# An antibody against the helical face of an anti-sigma factor antagonist

The surface our antibody covers is built mostly from helices, with a few loop residues alongside. It mixes exposed aromatic rings and a hydrophobic patch with an arginine and several lysines. It belongs to an anti-sigma factor antagonist from an Omnitrophica bacterium.

Here is the target: MSLDIKIIKKRDYVYSAELAGAIDGESYQQLEEELKEIIDEKTKAVILDMGRVDYISSIGIRVVVWAKKQLQKRNATFAMINLQPQIKKVFEMMKILPMVDIFSNMPEADKYIDQIIKDEIAKKNP

And here is the starting antibody Fv: VH: EVQLVESGGGVVQPGRSLRLSCAASGFSISDYSMHWVRQAPGKGLEWVAVIYMGDGEKYYADSVKGRFTISRDNSKSTLYLQMNNLRAEDTAVYYCARESIVLENGEWTFFDSFDYWGQGTLVTVSS VL: QSVLTQPPSVSAAPGQKVTISCSGSSSNIGSDYVSWYQQLPGTAPKLLIYDDNKRESGIPDRFSGSKSGTSATLGITGLQTGDEADYYCGTFDYSLLRLVFGGGTKLTVL

Structure prediction before any mutation:
Amino acid sequence: MSLDIKIIKKRDYVYSAELAGAIDGESYQQLEEELKEIIDEKTKAVILDMGRVDYISSIGIRVVVWAKKQLQKRNATFAMINLQPQIKKVFEMMKILPMVDIFSNMPEADKYIDQIIKDEIAKKNP
Amino acid sequence: EVQLVESGGGVVQPGRSLRLSCAASGFSISDYSMHWVRQAPGKGLEWVAVIYMGDGEKYYADSVKGRFTISRDNSKSTLYLQMNNLRAEDTAVYYCARESIVLENGEWTFFDSFDYWGQGTLVTVSS
Amino acid sequence: QSVLTQPPSVSAAPGQKVTISCSGSSSNIGSDYVSWYQQLPGTAPKLLIYDDNKRESGIPDRFSGSKSGTSATLGITGLQTGDEADYYCGTFDYSLLRLVFGGGTKLTVL
Repeated sequence: MSLDIKIIKKRDYVYSAELAGAIDGESYQQLEEELKEIIDEKTKAVILDMGRVDYISSIGIRVVVWAKKQLQKRNATFAMINLQPQIKKVFEMMKILPMVDIFSNMPEADKYIDQIIKDEIAKKNP
Repeated sequence: EVQLVESGGGVVQPGRSLRLSCAASGFSISDYSMHWVRQAPGKGLEWVAVIYMGDGEKYYADSVKGRFTISRDNSKSTLYLQMNNLRAEDTAVYYCARESIVLENGEWTFFDSFDYWGQGTLVTVSS
Repeated sequence: QSVLTQPPSVSAAPGQKVTISCSGSSSNIGSDYVSWYQQLPGTAPKLLIYDDNKRESGIPDRFSGSKSGTSATLGITGLQTGDEADYYCGTFDYSLLRLVFGGGTKLTVL
């Protein structure tokens, strides 16, 4: 199965990845490589737009978990938006919903990320 | 108490078949990814197969693909390994192992640690 | 051969420290979490360390794990004769799409 990936720099150190297709054993390496390009010590947030993802396998779940853990250890935010109902069901069955931040749409994810960045600036300039 | 007990090992000739069983207690076998790991005499650990929790997707080591089949029967709380066309290099102690789920502040581990192992069952393939 | 490389043996006296290395690649240790297992003679493996550096319940704090790049390390301090065992690293390999183990390291406590 194939996966199309479009990386969007929303602003300095904040990225989104628009995904379309399947996240599985044939496409996971492509996704991991693209995410490695935008995850570094300066990265503040990565948002996965899952709106056109219609399938995820157990191997695909590993990449999502990997991405969350990479950002978490850098004190950065990982969020997902627009999960299709069948994808959300897979996440529920695999018991990963508590691990990830899921929002209905980009504006909600943006508010969350903006508040985190605002709070970090406030700590530097009390 | 979590417990895993393998059975079904024995001595067989090359080309024959065996079915291994792993009786699980203390947890729901469908809620965890379950694995077979083998160890040839005097050798290290070799991962053999997995059946994932959820949809029950299955994956195999290249050395056993097409010959071995992992399965589970949730009503019997039992994991199986059907081993066909056995070869001398399949001689090993076979362990069943449970892949752990660790939840810590919304964090967990998949597919990379085995928190419970059975005692193992020996399969010897010789003429 | 093993995708993950471990030294075949290490040794040290009681009370001393030893480290056991596990070398892999970007498709395994560099991309996923490492676990460590202890196998005492004649027994099944036992989980020591998961998620690179977290101890399983009941494992004393003289066992520790760490990772740098594509290499992982198990550290054991205050060696005891009961630590004499085989030790294995394990992780997932995204290129092979399967779990891989190191070849194992025999620890001798002299």

All the structures and outcomes are computed, so take every effect on binding as a prediction. Numbering runs sequentially along each chain and follows no antibody scheme. Antibody residues are marked heavy or light, and all others are the target's.

At the outset, heavy Glu99 and heavy Asp31 form salt bridges with Arg62 and Lys95, respectively. Heavy CDR2 lies against Ser58 and Met94, while the light chain meets Tyr28, Trp66 and Lys69. Each trial is made on the best design so far and compared with it.

## The helical face around Tyr28, Arg62 and Lys69

Trial 1 is light Tyr33→Asp + light Leu97→Ala. The tyrosine rests against Lys69, and the leucine against Tyr28. The pair comes out ahead in the prediction, and we carry both forward.

Light Asp33 now forms salt bridges with Lys69 and Lys73, light Ala97 still reaches Tyr28, and the backbone of light Ser26 gains a hydrogen bond to Lys36. Placing an acid between lysines is the likeliest benefit, though neither mutation is tested alone.

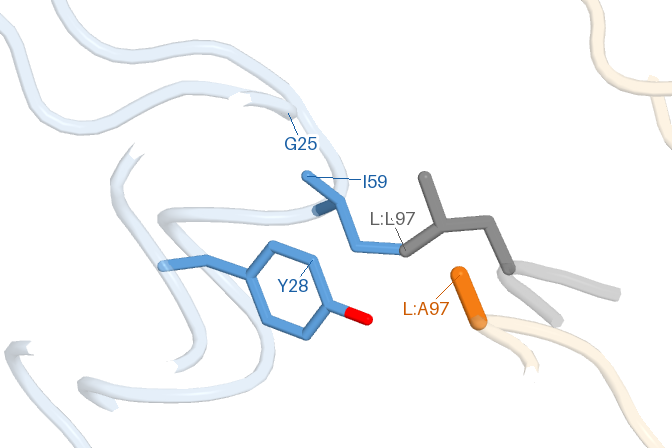
Light Leu97→Ala near Gly25, Tyr28 and Ile59, with the old side chain gray, the new one orange and target residues blue. Each close-up shows one of several predicted models, with close polar atoms joined by dashes; some don't hold up in repeat predictions, and the text doesn't count them.

Trial 2 makes light Phe92→Gln + light Tyr94→Arg. The phenylalanine touches Ile59 and Arg62. The tyrosine lies against Tyr28, Glu32 and Trp66, and its backbone hydrogen-bonds to Tyr28. The variant ranks about the same, so the best design so far stands.

Light Gln92 finds no lasting contact, while light Arg94 leaves Tyr28, stays on Trp66 and forms a salt bridge with Glu32. The antibody shifts, rearranging its hydrogen bonds to Ser58. The new polar contacts may roughly repay the lost aromatic packing.

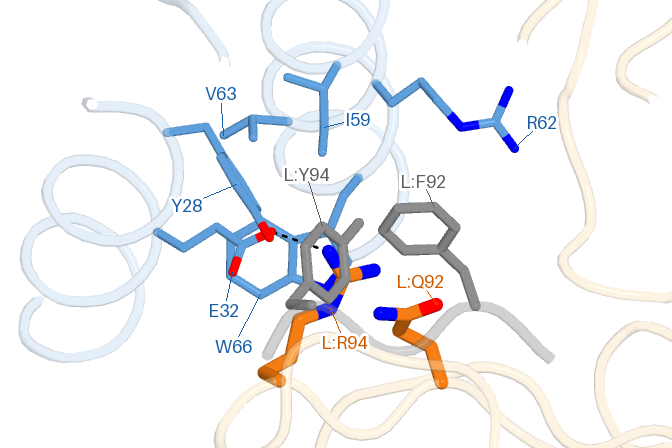
Light Phe92→Gln + light Tyr94→Arg among Tyr28, Glu32, Ile59, Arg62 and Trp66.

In trial 3 we have heavy Tyr52→Leu + heavy Phe111→Ala. The tyrosine sits on Ser58, and the phenylalanine only grazes Arg62, Lys69 and Met94. This ranks far worse and is dropped.

The antibody can no longer be placed reliably, so we have no new contacts to read. Perhaps the phenylalanine supports the shape of heavy CDR3, but this trial cannot separate the two losses.

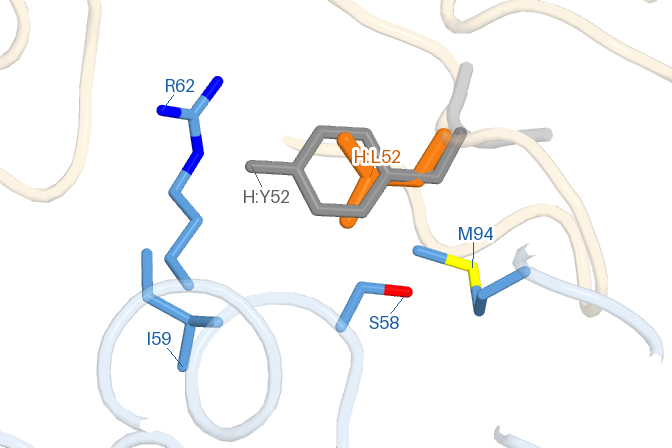
Heavy Tyr52→Leu, laid onto the earlier design's pose, beside Ser58, Ile59, Arg62 and Met94.

Trial 4 combines heavy Tyr59→Glu + light Ser31→Arg. The tyrosine contacts Ile59. The serine hydrogen-bonds to Glu32 and Lys36 and, through its backbone, to Trp66. The prediction puts this variant far behind, and we keep neither mutation.

Its position on the target is uncertain. An acid may be unwelcome beside hydrophobic Ile59, or a long positive side chain may crowd and repel Lys36.

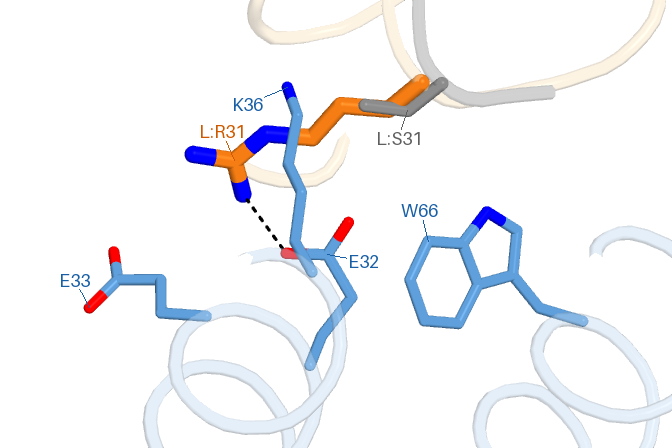
Light Ser31→Arg with Glu32, Glu33, Lys36 and Trp66.

## The edges at Met99 and Tyr28

Trial 5 is a single mutation, heavy Glu107→Tyr, at a residue with no regular partner on the target. It ranks worse and is set aside.

The new ring does reach Pro98 and Met99, and heavy Asp55 gains a hydrogen bond to Ser58. However, heavy Asp31 and heavy Met53 lose their packing against Lys95, as does heavy Glu57 against Ser57. A contact gained at the edge seems to cost more useful ones elsewhere.

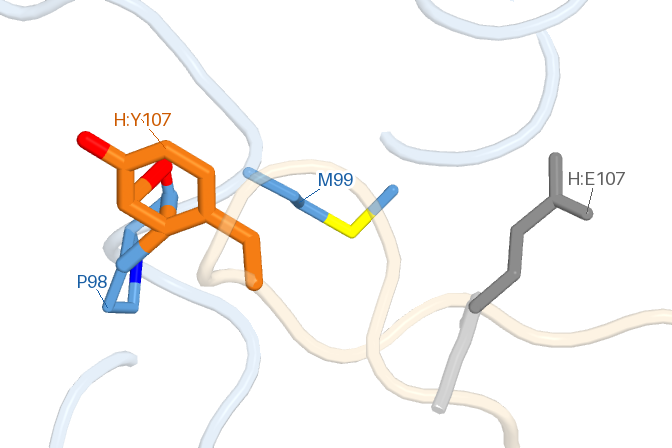
Heavy Glu107→Tyr beside Pro98 and Met99, with the old binder laid onto the new pose.

Trial 6 takes us to light CDR3, with light Tyr94→Leu + light Ala97→Tyr. Both old residues touch Tyr28, and the tyrosine also meets Glu32 and Trp66. The result comes out far behind in the prediction and is discarded.

Light Leu94 holds on to Glu32 and Trp66 but loses both the packing and the backbone hydrogen bond with Tyr28. Light Tyr97 lies against Tyr28 and Ile59, and some heavy-chain packing at Lys95 and Ser57 disappears. Moving the bulk along this loop may seat the whole antibody less well.

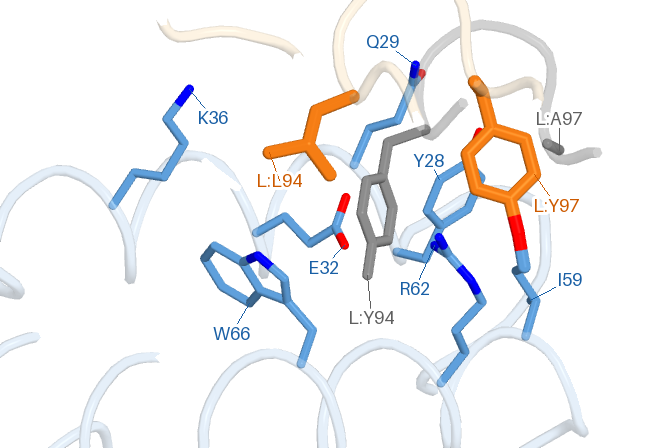
Light Tyr94→Leu + light Ala97→Tyr around Tyr28, Glu32, Ile59 and Trp66.

Trial 7 brings light Glu56→Pro + light Leu96→Arg. Neither old residue keeps any consistent contact with the target. This pair ranks better, and both join the best design so far.

Light Pro56 remains out of steady contact, and light Arg96 merely brushes Tyr28. The contacts don't explain the gain.

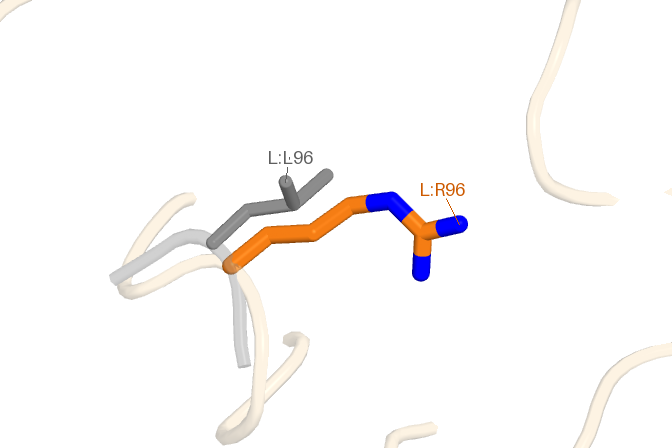
Light Leu96→Arg, with no target residue near enough to draw.

Trial 8 pairs heavy Tyr52→Leu + light Tyr94→Trp. The heavy tyrosine now hydrogen-bonds to Arg62 as well as touching Ser58. The light one lies among Tyr28, Glu32, Val63 and Trp66. The prediction comes out about level, so neither is adopted here.

Light Trp94 preserves the tyrosine's contacts and adds Arg62. Heavy Leu52 stays on Ser58 without the bond to Arg62, and packing thins at Lys95, Ile61 and Ile59, so gains and losses may cancel. Since the leucine is tolerated here, suspicion for trial 3 falls mainly on heavy Phe111→Ala.

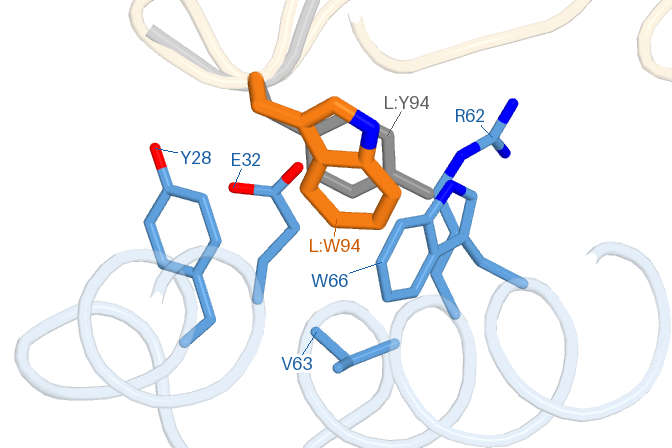
Light Tyr94→Trp among Tyr28, Glu32, Arg62, Val63 and Trp66.

## Ser58 and the patch at Met93

Trial 9 tests heavy Asp55→Leu alone. The aspartate makes only glancing contact with Ser58 and Met93. The leucine comes out ahead in the prediction and is carried forward.

It settles against Val90 and Met93, and here we can credit one mutation. A hydrophobic side chain probably suits this patch better than a carboxylate, which is costly to pull out of water.

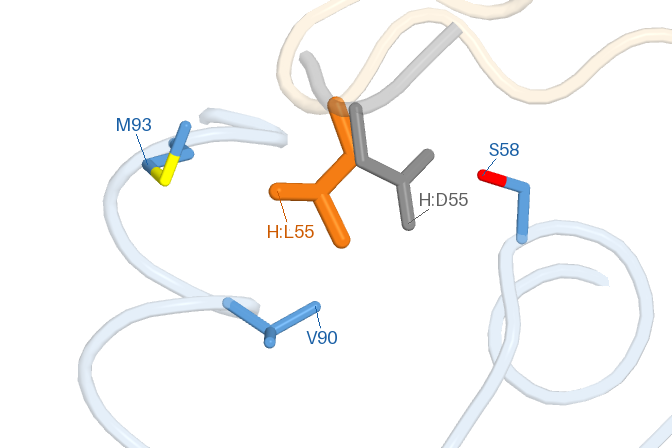
Heavy Asp55→Leu next to Ser58, Val90 and Met93.

Trial 10 is heavy Glu57→Gln + light Ser31→Lys. The glutamate lies along Ser57 and Ser58, hydrogen-bonding to Tyr55 and to both the side chain and backbone of Ser58. The serine still bonds to Glu32, Lys36 and Trp66. The variant ranks far worse, and we leave it.

No dependable binding geometry emerges. As in trial 4, a long positive residue replaces light Ser31, which suggests trouble beside Lys36. Both trials carry another mutation, though, and glutamine could weaken the hydrogen bonds around Ser58.

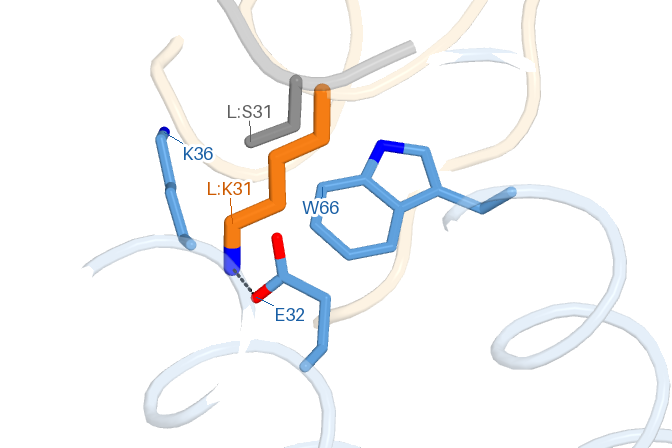
Light Ser31→Lys with Glu32, Lys36 and Trp66.

## Under the CDR3 loops

For trial 11, consider heavy Asp112→Ile + light Phe92→Tyr. The aspartate skims Lys69, and the phenylalanine rests on Ile59 and Arg62. The ranking hardly moves, and the best design so far is unchanged.

Heavy Ile112 just reaches Arg62, while light Tyr92 keeps Arg62 and loses Ile59. Light Tyr94 picks up Gln29 and Glu33, but light CDR1 loses hydrogen bonds, and light Asp32 comes close to the like charge of Glu32. It looks like an even trade.

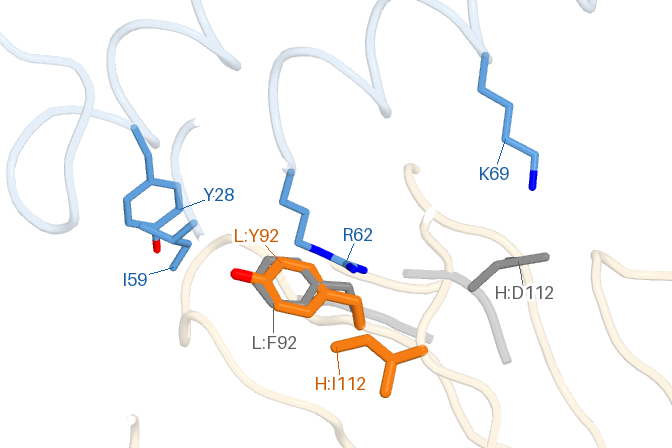
Heavy Asp112→Ile + light Phe92→Tyr near Tyr28, Ile59, Arg62 and Lys69.

Trial 12 makes heavy Phe110→Leu + light Tyr94→Trp. The phenylalanine touches Val65, Lys95, Ile96 and Met99, with a backbone hydrogen bond to Lys69. The tyrosine touches Tyr28, Glu32 and Trp66. Together the mutations rank better, and we keep both.

Light Trp94 extends the packing to Arg62 and Val63 and retains its backbone bond to Tyr28, although light Ala97 loses its own. Heavy Leu110 touches only Ile96. The broader ring plausibly fills its site better, but tryptophan with a different partner only drew level in trial 8, so the leucine may contribute too.

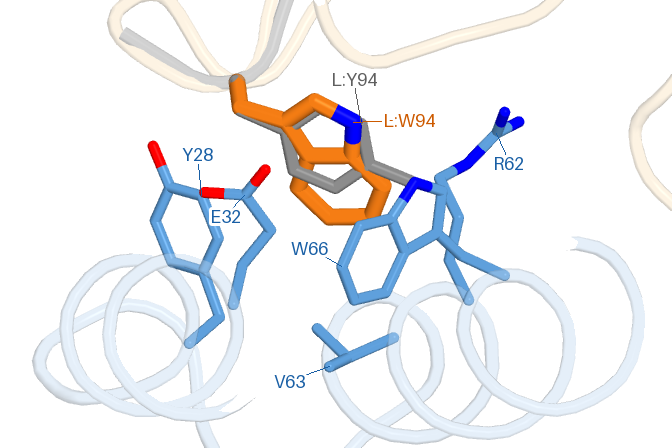
Light Tyr94→Trp shown with Tyr28, Glu32, Arg62, Val63 and Trp66.

Trial 13 is light Ala97→Pro, where the alanine contacts Tyr28. It comes out neither ahead nor behind, and alanine stays.

Proline makes the same contact, so a compact side chain appears sufficient, with no evident reward for restricting the backbone.

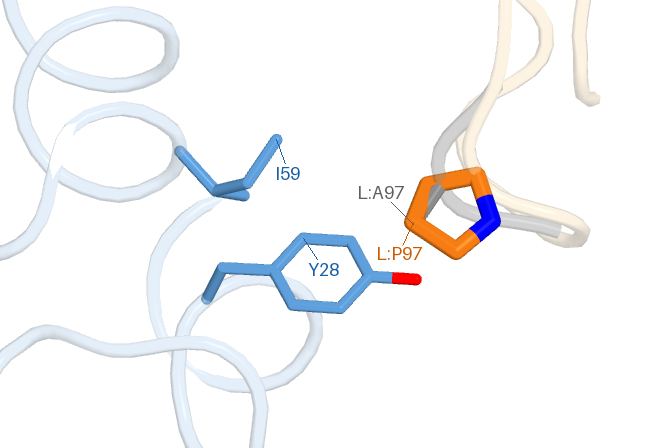
Light Ala97→Pro beside Tyr28 and Ile59.

## The surfaces facing heavy CDR2 and light CDR1

Trial 14 removes a hydroxyl with heavy Tyr59→Phe. In the best design so far, this tyrosine only brushes Ser57 and Ile59. The two rank about equally, and we retain tyrosine.

The phenylalanine has no persistent contact, which suggests the hydroxyl contributes little here.

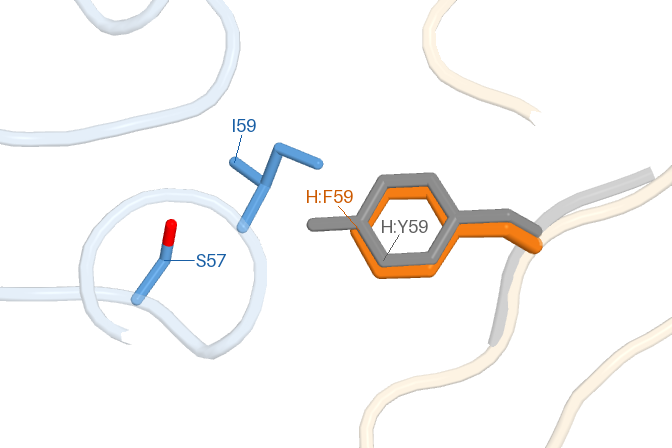
Heavy Tyr59→Phe near Ser57 and Ile59.

Trial 15 shortens two side chains, heavy Tyr52→Ser + heavy Leu55→Val. The tyrosine touches Ser58 and bonds to Arg62, while the leucine covers Val90 and Met93. This comes out behind in the prediction and is not kept.

Heavy Ser52 scarcely reaches Ser58 and Met94, and heavy Val55 holds Met93 but loses Val90. Elsewhere, heavy Tyr59 gains a hydrogen bond to Ser58, and light Asp51 a salt bridge with Lys69. The lost packing apparently outweighs these additions.

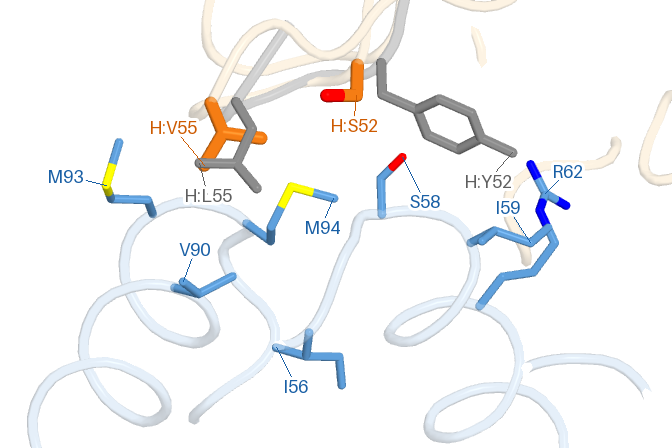
Heavy Tyr52→Ser + heavy Leu55→Val facing Ser58, Arg62, Val90, Met93 and Met94.

Trial 16 combines heavy Tyr52→Val + light Ser31→Gly. The tyrosine again meets Ser58 and Arg62, and the serine bonds to Glu32, Lys36 and Trp66. The variant ranks much the same, so neither mutation is taken up.

Heavy Val52 still lies against Ser58, and light Gly31 keeps the backbone bond to Trp66. The old side-chain hydrogen bonds go, as does the salt bridge from heavy Glu99 to Arg62. New heavy-chain packing at Met94 and Val65, with a backbone bond from heavy Leu110 to Arg62, may compensate.

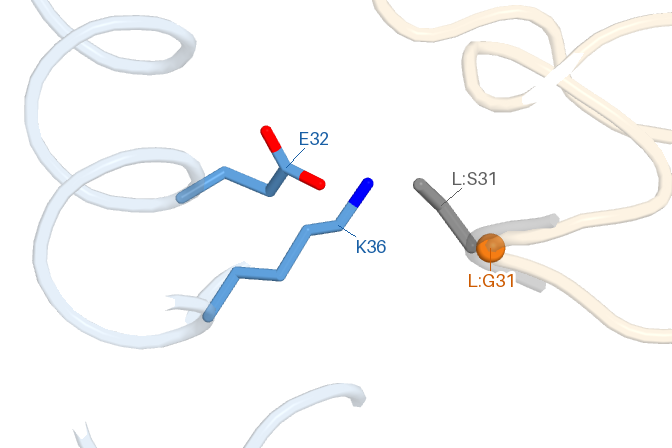
Light Ser31→Gly beside Glu32 and Lys36.

## The whole interface

The best design overall comes from trial 12. It ranks far better than the start, and its interface is predicted with confidence. It carries heavy Asp55→Leu + heavy Phe110→Leu + light Tyr33→Asp + light Glu56→Pro + light Tyr94→Trp + light Leu96→Arg + light Leu97→Ala.

Here is its sequence: VH: EVQLVESGGGVVQPGRSLRLSCAASGFSISDYSMHWVRQAPGKGLEWVAVIYMGLGEKYYADSVKGRFTISRDNSKSTLYLQMNNLRAEDTAVYYCARESIVLENGEWTLFDSFDYWGQGTLVTVSS VL: QSVLTQPPSVSAAPGQKVTISCSGSSSNIGSDDVSWYQQLPGTAPKLLIYDDNKRPSGIPDRFSGSKSGTSATLGITGLQTGDEADYYCGTFDWSRARLVFGGGTKLTVL

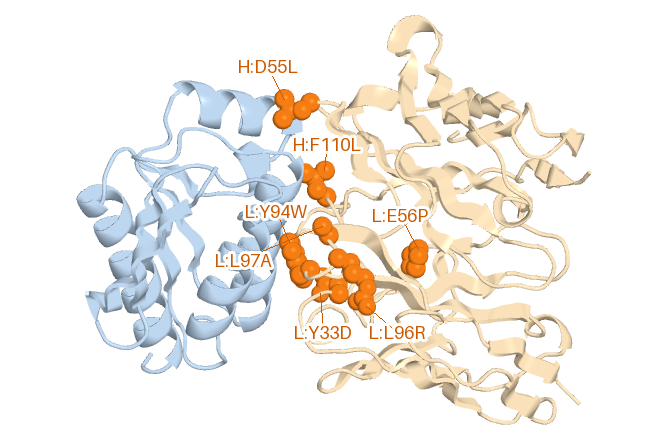
The whole final complex, with the target pale blue, the binder pale orange and side chains that differ from the start as orange spheres.

So what does this target want? On the heavy side, the predictions favor a hydrophobic residue long enough to reach both Val90 and Met93, and heavy Leu55 is our one isolated gain. Heavy position 52 seems to need enough bulk to meet Ser58, which tyrosine, leucine and valine all supply. The favored design also keeps the ring of heavy Phe111 against Ile61, Arg62 and Val65, and has acids facing polar partners: heavy Asp31 at Lys95, heavy Glu57 at Ser58 and heavy Glu99 at Arg62.

On the light side, where the evidence comes mostly from paired mutations, the predictions favor an acid at position 33 for Lys69 and Lys73, a large aromatic at 94 between Tyr28 and Trp66, and compact residues at 31 and 97.

They argue against long positive side chains at light position 31, cutting heavy Phe111 down to alanine, and reaching for Pro98 and Met99 at the expense of packing around Lys95 and Ser57.